# Designing a minibinder for a Thalassomonas carboxymuconolactone decarboxylase-like domain-containing protein

Target sequence: MHSRNRYFPMIAYSDAGPELRALYDDVMAHFNVDFVLNYFKAQGGNIALLKGNWEKIKSVLFHGTVPRLLKEEIIYRISKQQNCRYCMYVHSKIIEDLQAKIQRLKGKDKSIGQACYLTREQEGAAELLAAMAAEKTPDTQVYCDQLLALGFSQEQVPELLAVVDLTFMINMQAKVSGIAVDEELLHKLEL

Starting binder sequence: MSERELEILIAIVQRAIEKTREKRDKLSKITAEVARAGGGGGTERIRRKLLKAMLKLSSIIDELNIILNALQNRLEAVRRRQ

A model of the two together, with the target as the first chain:
């Protein structure tokens, strides 16, 4: 499916210049996929802006001490709540893929099994942050204090809030560009 | 498994993740240099090999992160029982 906003033309890998291709390669490597997500292709017309957005995604999603599965769950819940169909679907598939990898590794090492799922405290954090994101003018100090009460460290609180910030950024970009869910993700369900 | 054993394993796995991520970042920079050099089929073959290597490092990082999260959750469970 092509971008529905003509100001955000889809730039395919094969049509990309060398600088954009290098950025696409980095994206594919980090997401561990062999195709470029439509989210990035719809931003290919302005490499400088795309680079900034990609550095933010990398810093928030692929670094730090908060588990990746929790970050993905936060993005999924907020995206669903905000009616970002693209982000909701993509991140639900990322969660499925992460859980499948956990199940495969579980078969090799029983000590992993108990940790396959979000903990009760991590589920609580995702619920809490989705609630905060739904408020027009949240008292963010209260939400931060509640994250500490769930057992997250002071250093993890900004990391968790950065996931909320990232979700609004990617939801807005996906909505504005009018992108469809990637065909590559739809075809993965062939059984 | 004791709290101390879990803390030691967590530190080891965290260090392994950091080192593997650093290697992937170096390959990403090399990929950008190769892209700027341009050229024919030889350059494209090199870029594909670099991407393959980066994907292998990403798979290692993914597995190490799963192990790390499992250890972290076990550590939290041990601490709560005390």
């Amino acid at each position: 499916m092509h971008s529905r906003n003509r100001y955000f033309p889809m730039i395919a890998y094969s049509d990309a210049g060398p600088e954009l291709r290098a950025l696409y390669d980095d994206v594919m490597a980090h997401f561990n996929v062999d195709f470029v997500l439509n989210y990035f292709k719809a931003q290919g017309g302005n490499i400088a802006l795309l680079k900034g957005n990609w550095e933010k995604i990398k810093s928030v999603l692929f670094h730090g001490t908060v588990p990746r599965l929790l970050k993905e769950e936060i993005i999924y819940r907020i995206s669903k709540q905000q009616n970002c169909r693209y982000c909701m679907y993509v991140h639900s598939k990322i969660i499925e893929d992460l859980q499948a990898k956990i199940q495969r590794l579980k078969g090799k090492d029983k000590s992993i099994g108990q940790a396959c799922y979000l903990t009760r405290e991590q589920e609580g954090a995702a619920e809490l942050l989705a609630a905060m994101a739904a408020e027009k003018t949240p008292d963010t100090q209260v939400y931060c204090d509640q994250l500490l009460a769930l057992g997250f460290s002071q250093e993890q609180v900004p990391e968790l809030l950065a996931v909320v910030d990232l979700t609004f950024m990617i939801n807005m970009q996906a909505k504005v560009s009018g992108i469809a869910v990637d065909e590559e993700l739809l075809h993965k369900l062939e059984l | 498994m004791s709290e101390r054993e879990l803390e030691i394993l967590i530190a080891i796995v965290q260090r392994a993740i950091e080192k593997t991520r650093e290697k992937r970042d170096k390959l990403s920079k090399i990929t950008a240099e190769v892209a700027r050099a341009g050229g024919g089929g030889g350059t494209e073959r090199i870029r594909r090999k670099l991407l393959k290597a980066m994907l292998k490092l990403s798979s290692i990082i993914d597995e190490l992160n799963i192990i790390l999260n499992a250890l972290q959750n076990r550590l939290e469970a041990v601490r709560r029982r005390q």

All structures and outcomes here are computed predictions about the binding interface, not measurements.

## 1. S28Y

Should we worry that S28Y, in the binder's first helix, might wreck binding?

No, predicted binding stays about the same. S28 hydrogen-bonds to target D26, whereas tyrosine rests against it, and binder N73 loses contact with target T119. The new packing may offset these losses. The starting design remains the template, the best design so far.

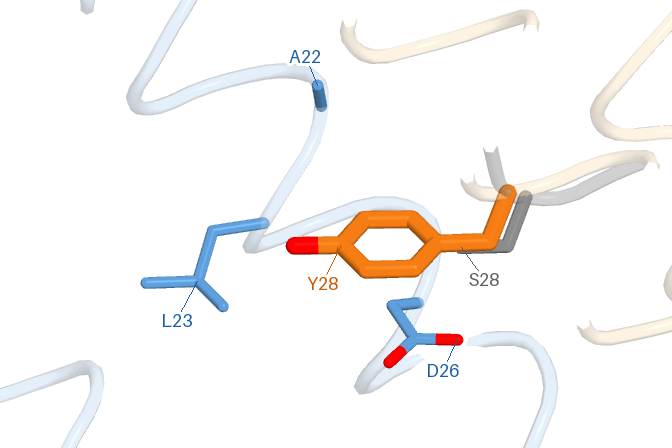
S28Y near target A22, L23 and D26, with the old side chain gray, the new one orange and target residues blue. Each close-up shows one of several predicted models, with close polar atoms joined by dashes; the discussion ignores those that don't recur across predictions.

## 2. S58R

Is the S58R variant worse at binding than the template?

Yes, it is predicted to be far worse. In the binder's second helix, S58 hydrogen-bonds to the backbone of target A29 and lies against target N32. Arginine cannot be placed with confidence, which suggests that this close approach leaves no room for a long, charged side chain. Serine stays.

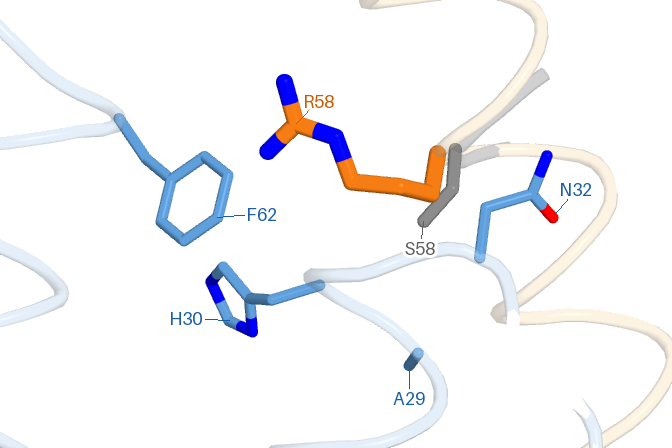
S58R near target A29, H30, N32 and F62.

## 3. D62G

What is the expected affinity change for the D62G variant?

A large decrease. D62, in the second helix, forms a hydrogen bond with target N32 and a salt bridge with target K101. Glycine makes neither and only grazes K101. Losing the charge pair probably matters, and glycine's flexibility may also weaken the helix. The template keeps D62.

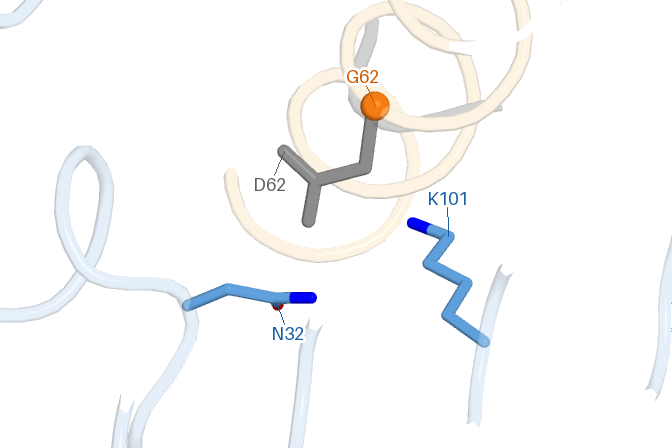
D62G near target N32 and K101.

## 4. M54Q

Is there reason to fear that M54Q damages binding?

No, the prediction is essentially unchanged. Glutamine sits against target A29 as this second-helix methionine does, although binder A35 loses contact with target P18. A polar side chain of similar length apparently serves as well here. The replacement is not carried forward.

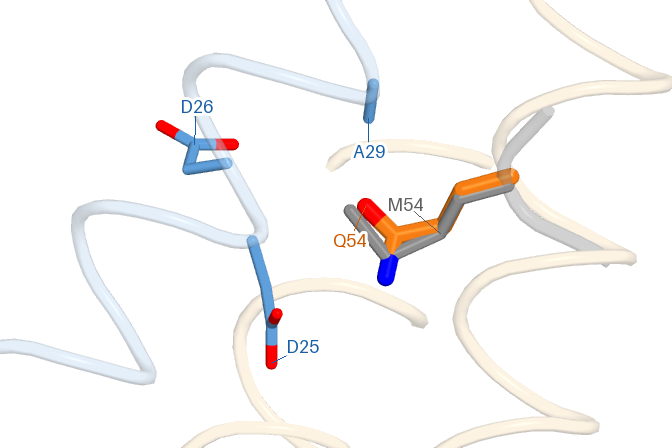
M54Q near target D25, D26 and A29.

## 5. S59A

Does the S59A variant bind less well than the template?

No, the two are predicted to be equivalent. Alanine gives up this second-helix serine's hydrogen bond to target N32 and only brushes that residue, while binder S58 also stops resting on N32. These contacts seem dispensable, but with no gain, S59 stays.

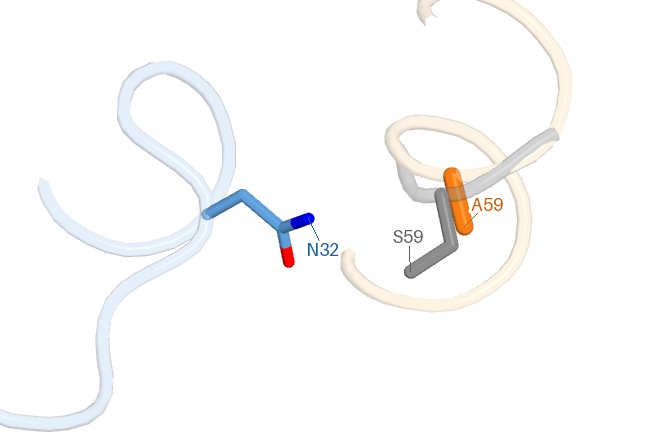
S59A near target N32.

## 6. L55M

How is affinity expected to change with L55M?

It is predicted to increase. L55, in the second helix, lies against target N32, and methionine extends the contact to target V33. Its longer, unbranched side chain plausibly reaches nonpolar surface that leucine misses.

Elsewhere, binder R47 settles against target Y13 and away from the like charge of target R21, and binder L51 gains contact with target A29. Binder D62 loses its hydrogen bond to N32. This variant becomes the template.

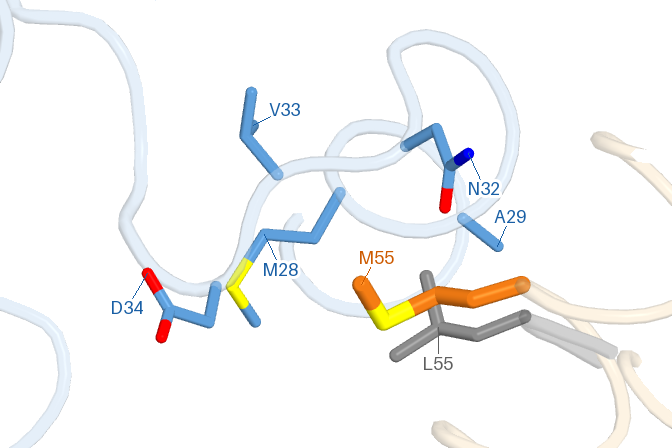
L55M near target M28, A29, N32, V33 and D34.

## 7. R80W

Should we be concerned that R80W could harm binding?

Yes, binding is predicted to worsen. R80, at the end of the second helix, only skims target E121 in this template, and tryptophan finds no lasting contact. So small a contact hardly explains the drop, though arginine's attraction to the nearby glutamate may contribute. R80 stays.

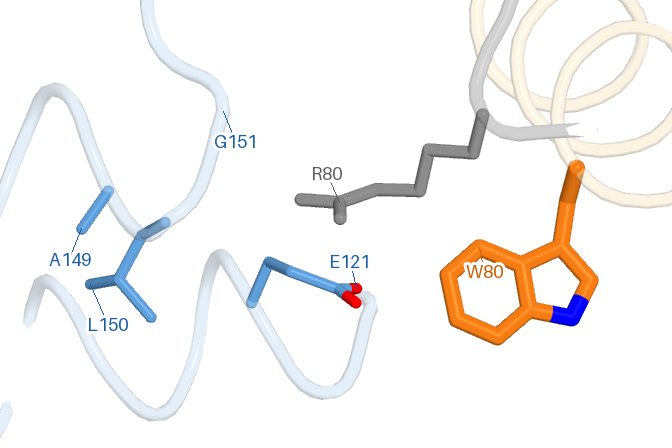
R80W near target E121, A149, L150 and G151.

## 8. L51H

Is the L51H variant a weaker binder than the template?

Yes, it is predicted to be weaker. Leucine and histidine at this second-helix position both lie against target D25, M28 and A29, so the contacts alone do not explain the loss. A rigid, polar ring probably suits the nonpolar M28 and A29 less well. The template keeps L51.

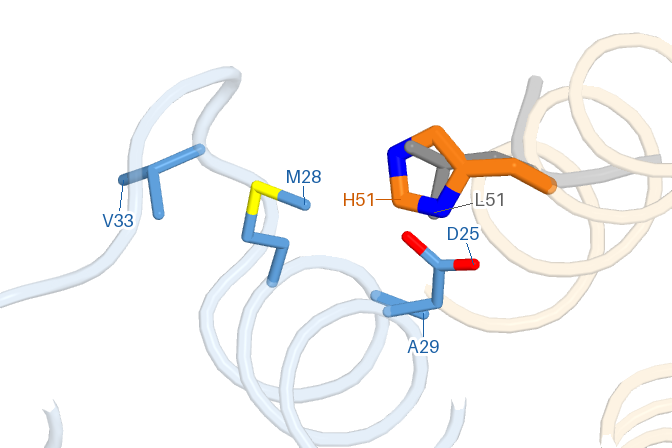
L51H near target D25, M28, A29 and V33.

## 9. A70L

What affinity change should we expect from A70L?

A predicted decrease. A70, in the second helix, nestles against target A115, whereas leucine loses that contact and only grazes target K106.

Elsewhere, binder T31, R47 and E63 lose packing with target D25, Y13 and L105, respectively, and binder R80 nears the like charge of target R120. Binder M55 and E76 gain contact with target A29 and E121. These scattered changes suggest that the extra bulk shifts the binder's seating. Alanine stays.

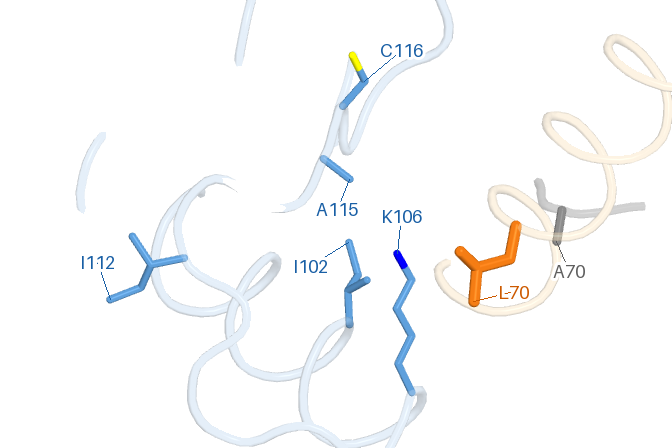
A70L near target I102, K106, I112, A115 and C116.

## 10. L51M

Might L51M spoil binding?

No, it seems to leave predicted binding alone. Methionine covers target D25, M28 and A29 just as leucine does. Taken with L51H, this suggests that the site prefers a flexible, nonpolar side chain without needing one exact shape. The template is unchanged.

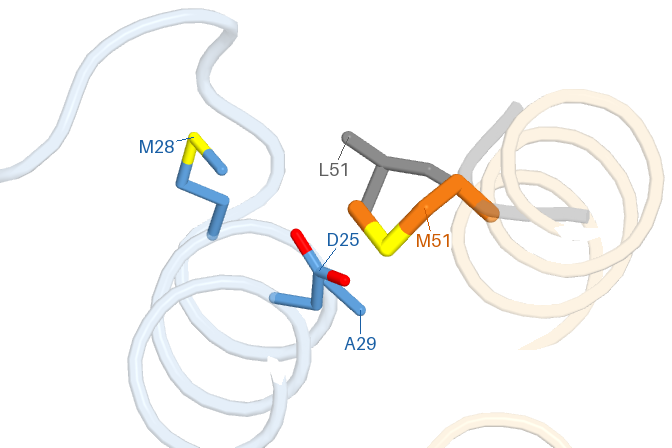
L51M near target D25, M28 and A29.

## 11. E76R

Does the E76R variant fall short of the template?

No, its predicted binding is comparable. Late in the second helix, E76 only brushes target G151, and arginine brushes target Q122 and G151. Neither engages firmly, which may be why reversing the charge matters so little. E76 stays.

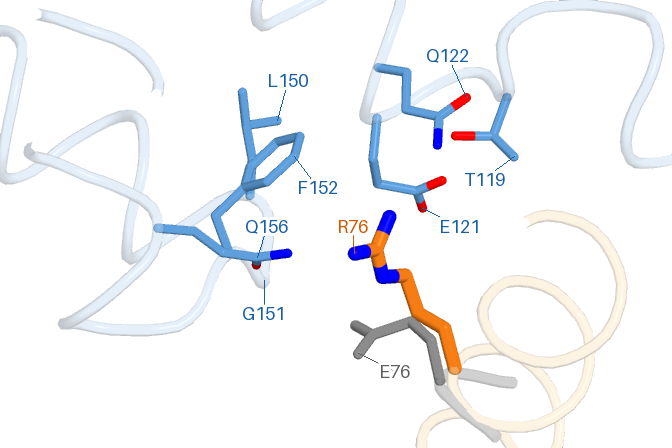
E76R near target T119, E121, Q122, L150, G151, F152 and Q156.

## 12. A35L

What is the expected effect of A35L on affinity?

An increase. In the first helix, A35 reaches only target P18. Leucine keeps that contact and adds target R21 and A22. It probably fills space that alanine leaves open, against the proline ring, the A22 methyl group and the nonpolar stem of R21. This variant, which retains L55M, becomes the template.

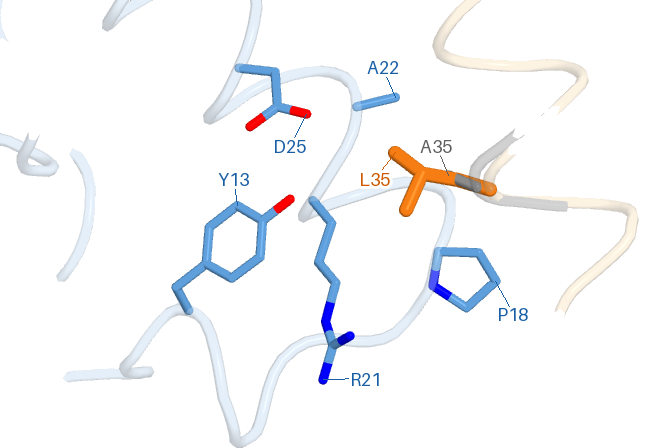
A35L near target Y13, P18, R21, A22 and D25.

## 13. L35Y

Should we worry that L35Y might undermine binding?

Yes, predicted binding declines. Tyrosine keeps target P18 and R21 and adds a hydrogen bond to target Y13, but loses leucine's contact with target A22. Binder S59 gains a hydrogen bond to target N32, while binder E76 approaches the like charge of target E121. Leucine's compact fit appears to be worth more than the added hydrogen bonds, and L35 stays.

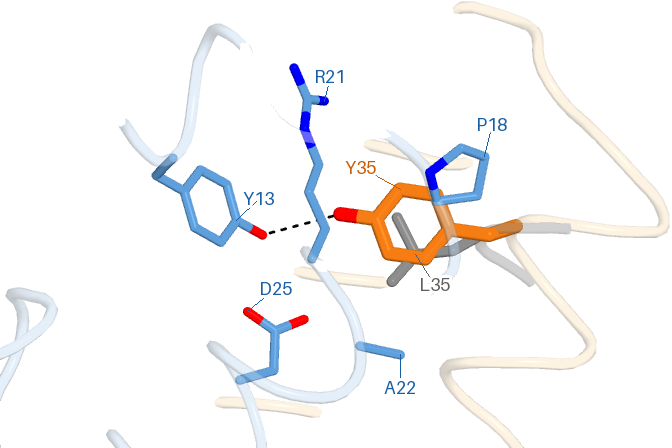
L35Y near target Y13, P18, R21, A22 and D25.

## 14. E18A

Is the E18A variant worse at binding than the template?

No, it is predicted to be about equal. Neither glutamate nor alanine at this first-helix position makes lasting contact with the target, so the interface probably has little to gain or lose. The replacement is not adopted.

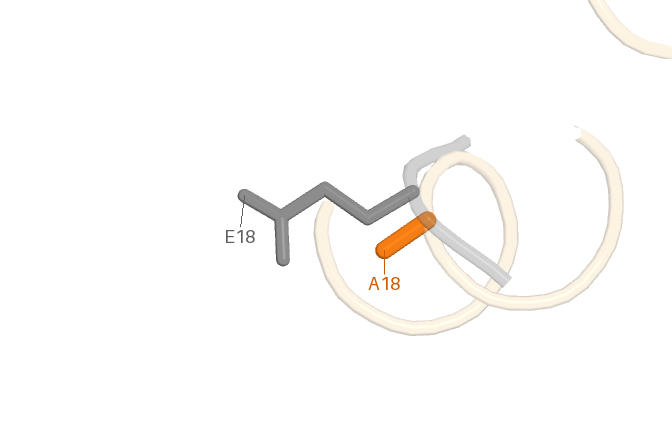
E18A, with no target residue close enough to be drawn.

## 15. D62E

What is the expected affinity change for the D62E variant?

None to speak of. Glutamate preserves the salt bridge to target K101. Binder A70 gains contact with target I112, while binder N73 loses its hydrogen bond to the backbone of target A115. Set beside D62G, this suggests that the negative charge matters more than the exact side-chain length. D62 stays.

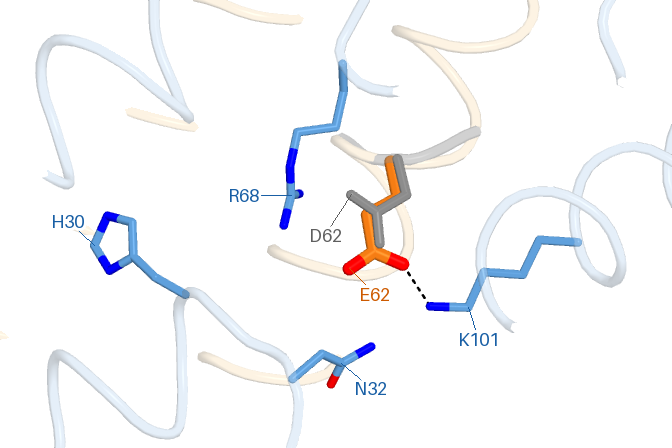
D62E near target H30, N32, R68 and K101.

## What the predictions favor

The best design carries L55M and A35L. It is predicted to bind far better than the starting design, with a confidently modelled interface.

Final binder sequence: MSERELEILIAIVQRAIEKTREKRDKLSKITAEVLRAGGGGGTERIRRKLLKAMMKLSSIIDELNIILNALQNRLEAVRRRQ

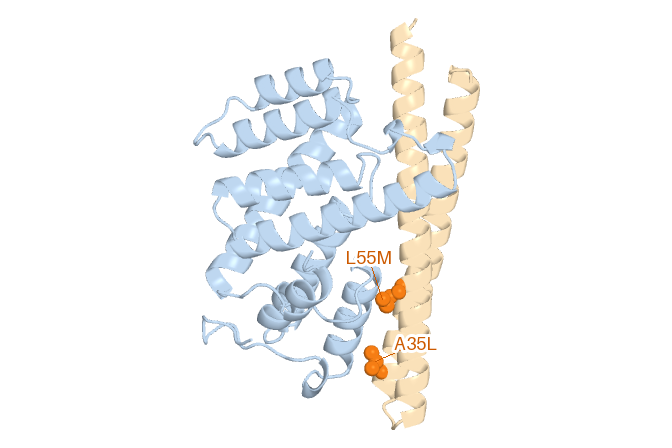
The whole final complex, with the target pale blue, the binder pale orange and the side chains that differ from the start as orange spheres.

The predictions favor well-fitted nonpolar side chains along the target's P18 to V33 stretch. That means leucine at binder position 35 against P18, R21 and A22, leucine or methionine at 51 against D25, M28 and A29, and methionine at 55 against N32 and V33.

They also favor small residues where the binder comes close: S58 at the backbone of target A29, and A70 against target A115. Charges are best paired, with aspartate or glutamate at binder position 62 facing target K101, and binder R80 facing target E121, with which it forms a salt bridge in the final model.

Other modelled contacts go untested by replacement. Binder R21 meets target H63, R24 meets H30, T31 meets D25, and R47 meets Y13 and D25. Further along, binder I66 rests on target K101, I102, L105 and C116, while binder N69 and N73 hydrogen-bond to the backbones of target C116 and A115.

Binder positions 18, 28, 54, 59 and 76 tolerate the replacements tried. The predictions argue against bulk at 58 or 70, glycine at 62, and the rings tried at 35, 51 and 80.